# A nanobody against a Malvaceae disease resistance protein

A glutamate sits in a loop of this target, its negative charge met by an arginine and a tyrosine from the starting nanobody. Nearby lie a helix and a second loop. The target is a Malvaceae protein of the disease resistance family, or possibly one domain of it.

Target: MRGPNIVVSTLCNKCLKLGLRAFNGKKMVCSAECFPKLDSLTLLGLFYLEEWKVDEGAMPTLRHLEIENCRKLKMLPDGLRFITTLRYLKIERMPMAFQDKLVEGGEDFYKVQHVPSIILPTVYLSYDP

Starting nanobody: EVQLVESGGGVVQPGGSLRLSCVASRIDVSGRYNAWYRQTPGNQRDWLATILSSGSTLYADSVKGRFTVSRDNAKNTVYLQMNSLRPEDTALYYCRDISEGYWGQGTLVTVSS

This is the structural model for those sequences.
Amino acid sequence: MRGPNIVVSTLCNKCLKLGLRAFNGKKMVCSAECFPKLDSLTLLGLFYLEEWKVDEGAMPTLRHLEIENCRKLKMLPDGLRFITTLRYLKIERMPMAFQDKLVEGGEDFYKVQHVPSIILPTVYLSYDP
Amino acid sequence: EVQLVESGGGVVQPGGSLRLSCVASRIDVSGRYNAWYRQTPGNQRDWLATILSSGSTLYADSVKGRFTVSRDNAKNTVYLQMNSLRPEDTALYYCRDISEGYWGQGTLVTVSS
């Protein structure tokens, strides 16, 4: 563990929440066949995460993805385009540059254009801009 | 209820210009993602342009250099300036609030001699 917070992660056969200080690395790699039964993934407040790579065949049953307050993450991984089971993507408290890539015409849109429900917030005031 | 109302469509000669307006009510355009689309009969709606929450803009290749999207927050209006119009630009034009998925009713643009 890389900080005072013990864990906000909740693990079950199908659910994983990686919360504050649960991962202190700059690069996270989800290799082929990782998390073969995972339905729901939440990345919450991973303050050091800069790069997330998802290989083809990773998380083959993933349905629900939430990413909140991962301030240094520049873009979604290219490999999300292969996760055709994904039904829901929610983005919260991410940098505007990250969100801008996910709209139609944005450079990351092809990664998620297959997802039926994508939630992007409106602009609002933040204590931590 | 939220409404997006397009106007400014009409008949124009090839090479001409039009400016479309999209007036929003019960939702602010400021700080949101807004876009323009067009549709010809029997086809899916085609994306044309997006104005980002920051005010920066993105364009489809087919209209880049000819069309300009802009936003006037004081008038709660999104614009599409269309220059160098061609017959293939004939379509029903829609504005959309991408942030929450609202659509306007469309305004018809016909480019013909």

All structures and outcomes here are computed predictions, not experimental measurements. Residues are numbered sequentially along each chain, without an antibody numbering scheme.

That glutamate is target Glu104. It forms a salt bridge with binder Arg96 and a hydrogen bond with binder Tyr37, while binder Trp47 rests against it and target Gly105. Of the nanobody's three binding loops, CDR1 and CDR2 face the helix at target Asp100, and CDR3 lies near the target's second loop, which begins at Leu120.

Every substitution is in the binder. Each variant is built on, and compared with, the best design so far, which at first is the starting nanobody.

## Around target Asp100 and Gly105

Does changing leucine 52 to histidine, in CDR2, make a better binder?

Prediction: no, a poorer one. Leu52 packs against target Asp100, whereas the histidine variant has no reliable docking position. A rigid, polar ring may be a poor substitute for leucine's hydrocarbon surface.

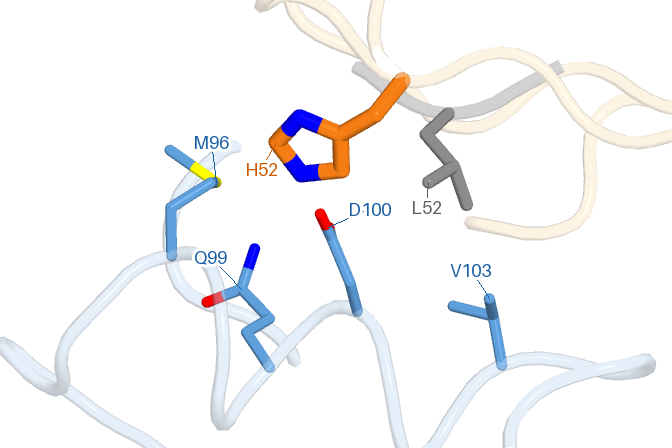
Leucine 52 to histidine near target Asp100 and Val103, with the old side chain gray, the new one orange and target residues blue. Each close-up shows one of several predicted models, with close polar atoms joined by dashes; only those that persist from model to model count as bonds in the text.

How does tyrosine 33 to lysine, in CDR1, change binding?

Prediction: it erodes binding. Tyr33 hydrogen-bonds to target Gln99 and Asp100 and packs on Asp100 and Val103. With lysine, the complex is too uncertain to read. A positive charge could suit the aspartate, but probably cannot replace a broad ring with a hydroxyl at its tip.

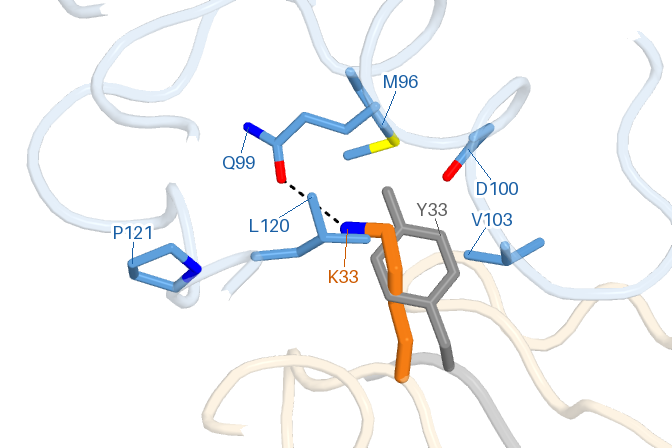
Tyrosine 33 to lysine beside target Gln99, Asp100 and Val103.

How does a variant with glycine 31 to leucine, tyrosine 33 to methionine and isoleucine 98 to phenylalanine fare?

Prediction: it fares worse. Originally, Gly31 shares a backbone hydrogen bond with target Val123, Tyr33 holds the helix, and Ile98 in CDR3 grazes target Glu104. The variant finds no convincing placement. Methionine lacks tyrosine's hydroxyl and the other two substitutions add bulk, so any of them could be responsible.

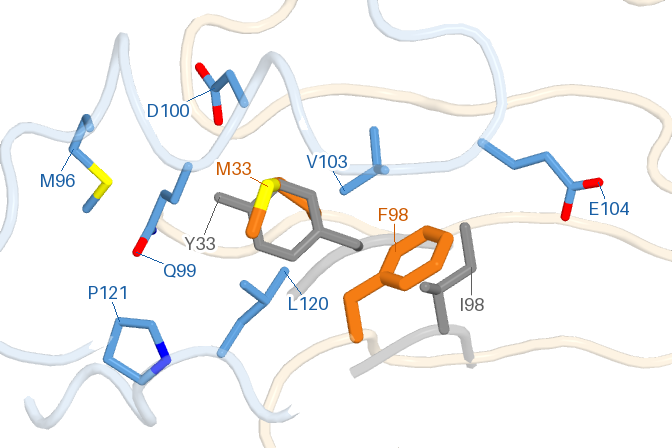
Tyrosine 33 to methionine and isoleucine 98 to phenylalanine, with target Asp100, Val103 and Glu104.

Is the leucine 52 to tyrosine version a better binder?

Prediction: no, it is poorer. Leucine's packing on target Asp100 again gives way to an uncertain arrangement. Together with the histidine result, this suggests that rings fit badly here.

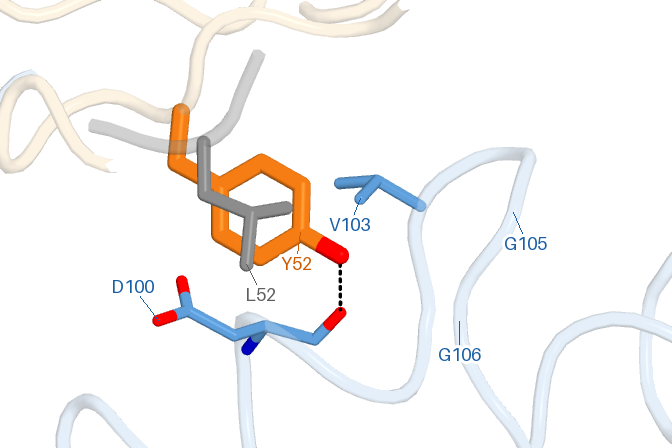
Leucine 52 to tyrosine near target Asp100, Val103 and Gly105.

What do arginine 32 to lysine, serine 54 to threonine and leucine 58 to phenylalanine do together?

Prediction: they weaken binding. Beforehand, Arg32 and Ser54 only brush target Thr122 and Asp100, respectively, while Leu58 in CDR2 lies against target Gly105. Afterwards no binding position is trustworthy, and the contacts cannot tell us which substitution is at fault.

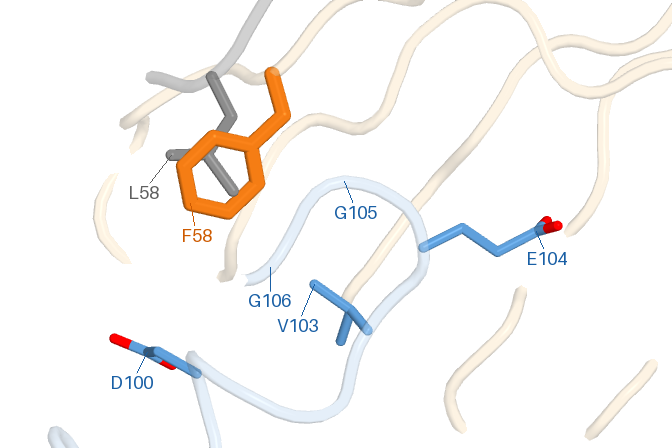
Leucine 58 to phenylalanine beside target Glu104, Gly105 and Gly106.

## The target loop from Leu120 to Val123

How does the variant with glutamate 100 to aspartate, in CDR3, compare?

Prediction: it fares about equally. Binder Glu100 only skims target Thr122, and the shorter aspartate keeps no consistent contact. The charge is preserved and there is little to lose. The starting nanobody remains the best design so far.

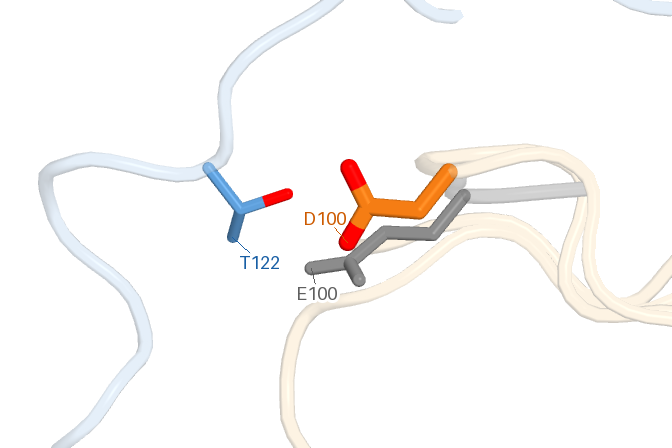
Binder glutamate 100 to aspartate near target Thr122.

Does serine 53 to threonine, in CDR2, give a better binder?

Prediction: yes, it does. Ser53 makes only glancing contact with target Met96, Asp100 and Val123. Threonine keeps the hydroxyl, adds a methyl group and packs on Val123, a natural hydrophobic partner.

Elsewhere, binder Arg32 now hydrogen-bonds to and packs on target Thr122, and binder Ile98 settles against target Val103, although binder Tyr37 stops packing on target Glu104. The small addition seems to seat the neighboring loops more snugly. Thr53 is carried forward.

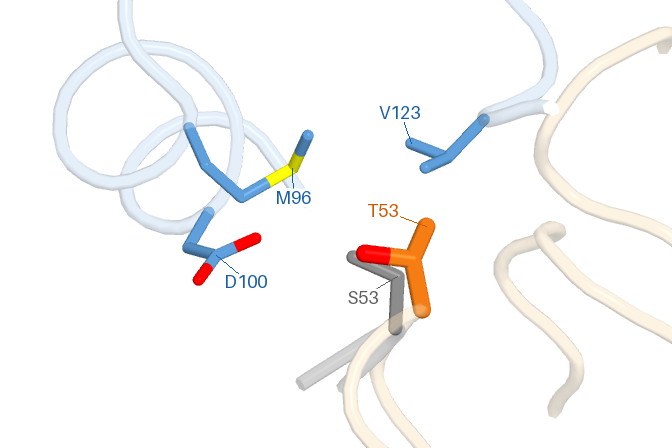
Serine 53 to threonine among target Met96, Asp100 and Val123.

How do leucine 52 to methionine, serine 54 to aspartate and serine 99 to asparagine change binding?

Prediction: they boost it. In CDR3, Ser99 hardly reaches target Ile118, Ile119 and Leu120. Asn99 packs on Leu120, pairs with it backbone to backbone, and hydrogen-bonds to the main chain of Leu120 and Pro121. Asparagine's amide is well suited to exposed backbone.

The flexible Met52 keeps leucine's contact with target Asp100 and extends to Val103, while position 54 has no lasting contact before or after. Asn99 and Met52 are both plausible contributors, but this variant cannot separate them. All three substitutions are kept.

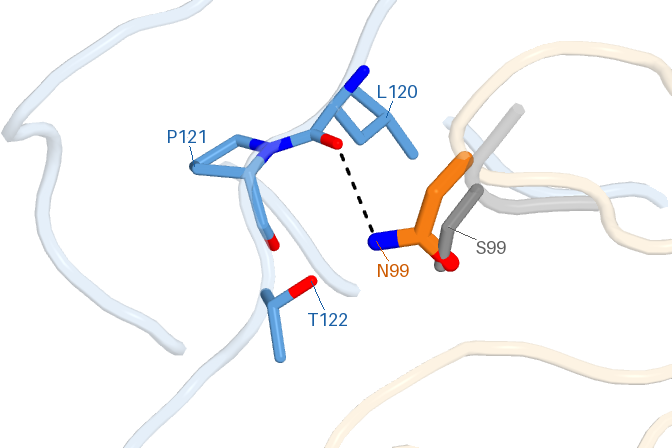
Serine 99 to asparagine beside target Leu120, Pro121 and Thr122.

## The target loop from Val103 to Gly106

How does the variant with leucine 58 to lysine and isoleucine 98 to valine fare?

Prediction: it fares better. Lys58 packs on target Gly105 as leucine does and adds a hydrogen bond to its backbone. Lysine offers both a hydrocarbon stem and a hydrogen-bond donor, which may suit a glycine with no side chain to engage.

Val98 preserves isoleucine's packing on target Val103, and binder Thr50 loses its hydrogen bond to the backbone of target Glu104. The gain belongs to the pair, and both join the best design so far.

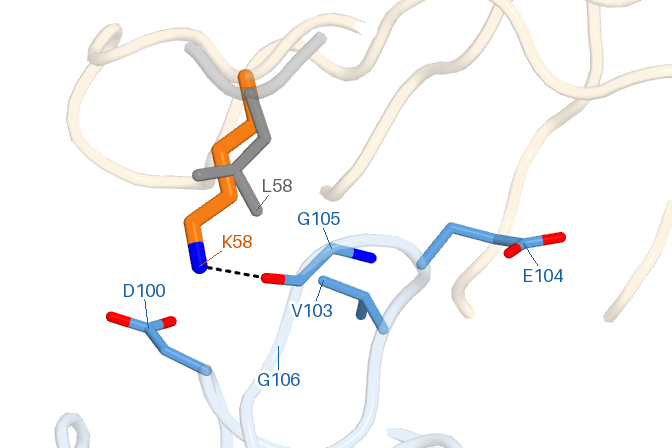
Leucine 58 to lysine next to target Glu104, Gly105 and Gly106.

Do serine 30 to arginine, arginine 32 to phenylalanine and lysine 58 to arginine make a better binder?

Prediction: no, a poorer one. Arg58 still packs on target Gly105, but its hydrogen bonding moves to the backbone of Asp100, Val103 and Glu104. Phe32 cannot make arginine's hydrogen bond to target Thr122 and only brushes it. Position 30 loses its faint contact with the same residue.

The nanobody shifts, bringing its Val2 and Ile27 against target Tyr124 and its Arg26 backbone to target Leu125. Meanwhile binder Gly31 and Thr53 let go of target Val123, and binder Asn99 loses a hydrogen bond to the target Leu120 backbone. The new contacts apparently do not repay those losses.

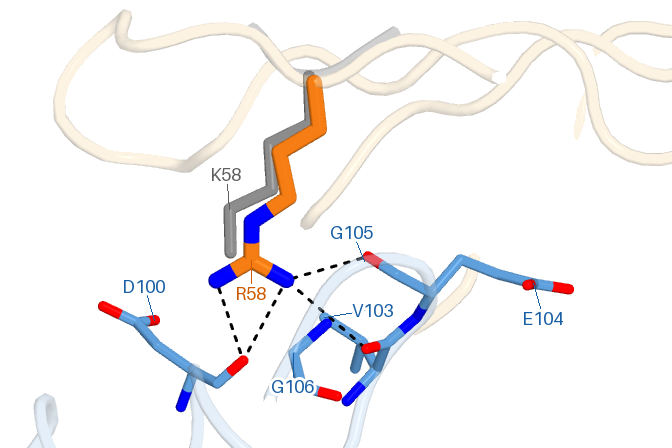
Lysine 58 to arginine along target Asp100, Val103, Glu104 and Gly105.

## From target Thr122 to Leu125

What does aspartate 54 to isoleucine do to binding?

Prediction: it leaves binding about as it is. Asp54 has no regular partner, whereas isoleucine packs on target Met96 and Leu125. The hydrophobic match looks sensible, and the contacts do not explain why it brings no gain. Asp54 stays.

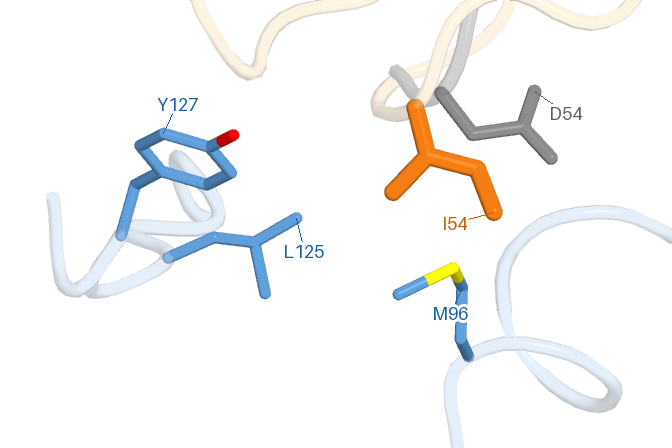
Aspartate 54 to isoleucine near target Met96, Leu125 and Tyr127.

How does the glycine 31 to glutamate variant fare?

Prediction: it fares far worse. The backbone hydrogen bond to target Val123 disappears, and Glu31 merely grazes target Thr122. Binder Arg32 also loses its hydrogen bond to Thr122, and binder Thr53 comes away from Val123. Glycine probably allows a close approach or backbone shape that a side chain disrupts.

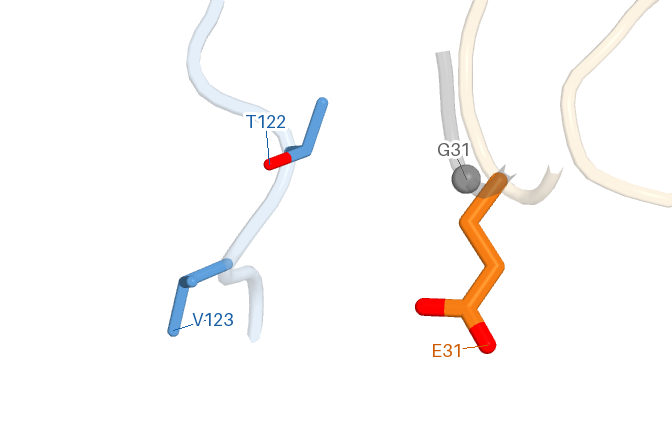
Glycine 31 to glutamate beside target Thr122 and Val123.

Is the serine 30 to asparagine version a better binder?

Prediction: no, the two are on par. Ser30 lightly touches target Thr122, while asparagine packs on target Tyr124. Contacts on this edge seem to matter little, and serine is retained.

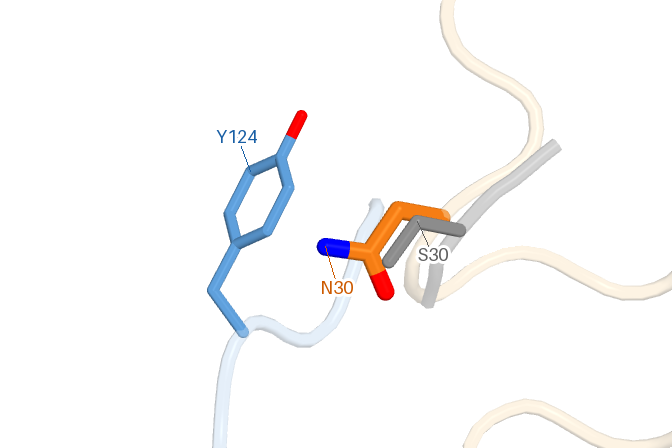
Serine 30 to asparagine near target Tyr124.

## The helix and the neighboring backbone

How do tyrosine 33 to arginine and lysine 58 to leucine change binding?

Prediction: they erode it severely. In the best design so far, Tyr33 hydrogen-bonds to target Gln99 and Asp100 and packs on both, as well as on Val103 and Leu120. Arg33 keeps a hydrogen bond to Gln99 and forms a salt bridge with Asp100, but loses the packing.

Leu58 still rests on target Gly105 without the hydrogen bond, and binder Gly31 and Thr53 lose their hold on target Val123. Either substitution may contribute, and the salt bridge does not rescue the pair.

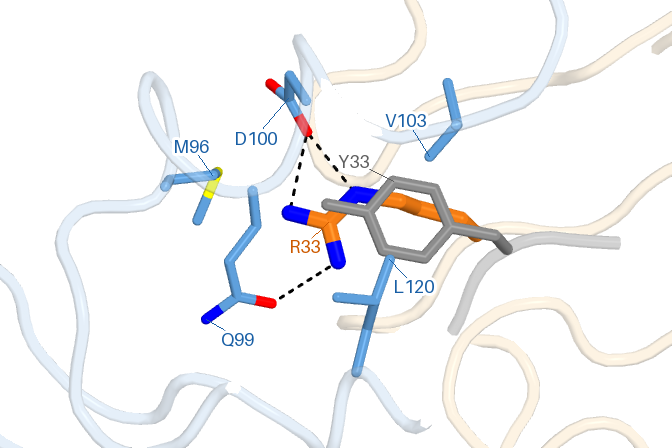
Tyrosine 33 to arginine among target Gln99, Asp100, Val103 and Leu120.

How does the asparagine 99 to valine variant compare?

Prediction: it fares much worse. Asn99 bonds to the backbone of target Leu120 and Pro121, whereas the valine variant has no dependable docking position. Valine's side chain cannot hydrogen-bond, and its branching may crowd the backbone pairing. This single substitution supports an important role for asparagine.

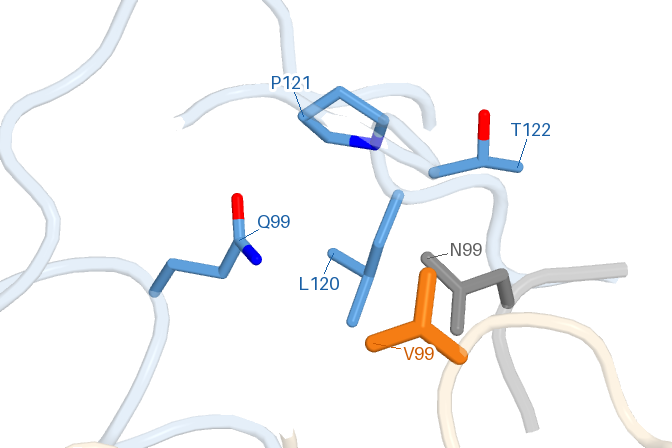
Asparagine 99 to valine beside target Leu120, Pro121 and Thr122.

Do tyrosine 33 to glutamine and threonine 50 to isoleucine make a better binder?

Prediction: no, a much poorer one. Tyr33 spans the target's helix and both loops, while Thr50 in CDR2 now only skims target Glu104. With both replaced, the binding position is unresolved. Losing the ring is the likelier cause, since glutamine can hydrogen-bond but offers less packing surface, though Ile50 may also play a part.

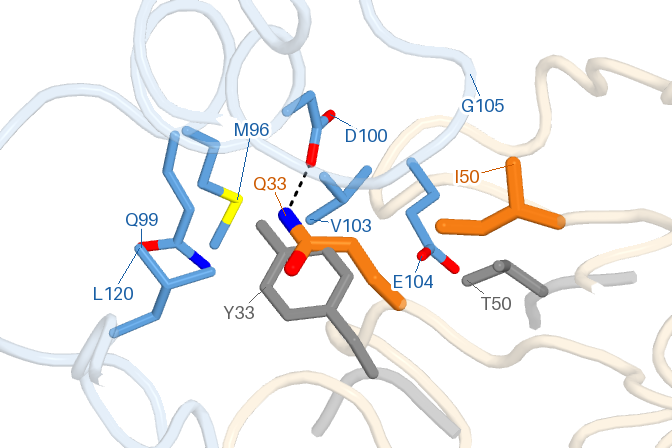
Tyrosine 33 to glutamine and threonine 50 to isoleucine, with target Gln99, Asp100, Val103 and Glu104.

What does glycine 31 to alanine do to binding?

Prediction: it weakens binding. Glycine's backbone bond to target Val123 is lost, and alanine makes no stable contact. Hydrogen bonds from binder Arg32 to target Thr122 and from binder Asn99 to the target Leu120 backbone also go. The penalty is milder than with glutamate, but even a methyl group appears to unsettle the loop.

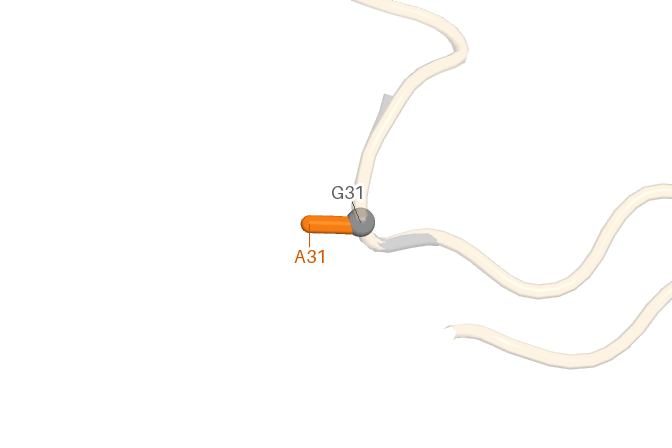
Glycine 31 to alanine, with the old binder overlaid on the new pose and no target residue near enough to draw.

## What this target wants

The best design overall carries Met52, Thr53, Asp54, Lys58, Val98 and Asn99. It is predicted to bind far better than the starting nanobody, with moderate confidence in the modelled interface.

Final nanobody: EVQLVESGGGVVQPGGSLRLSCVASRIDVSGRYNAWYRQTPGNQRDWLATIMTDGSTKYADSVKGRFTVSRDNAKNTVYLQMNSLRPEDTALYYCRDVNEGYWGQGTLVTVSS

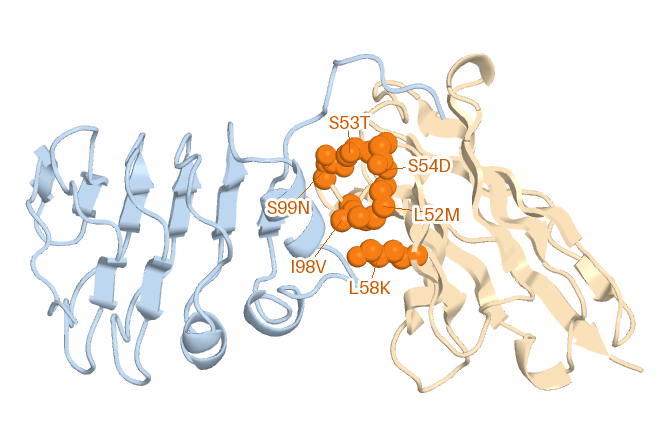
The final complex, with the target pale blue, the binder pale orange and side chains that differ from the start as orange spheres.

The predictions favor a binder that follows the target's backbone from Leu120 to Val123. That means glycine at binder position 31, an asparagine at 99 to hydrogen-bond to the main chain, and a threonine at 53 to pack on Val123. Binder Arg32 supports them at target Thr122.

At the helix, they favor tyrosine at 33, which combines hydrogen bonds with broad packing. Target Val103 is met by nonaromatic, hydrophobic side chains at 52 and 98, and target Gly105 by lysine at 58, although Met52, Val98 and Lys58 each arrive alongside other substitutions. Binder Tyr37 and Trp47 hold target Glu104 in the final model, but no variant tests them.

The predictions argue against adding a side chain at 31, putting a ring at 52, swapping the amide at 99 for valine, or trading the ring at 33 for a positive charge. Extra packing at the rim, from positions 30 and 54, brings no predicted gain.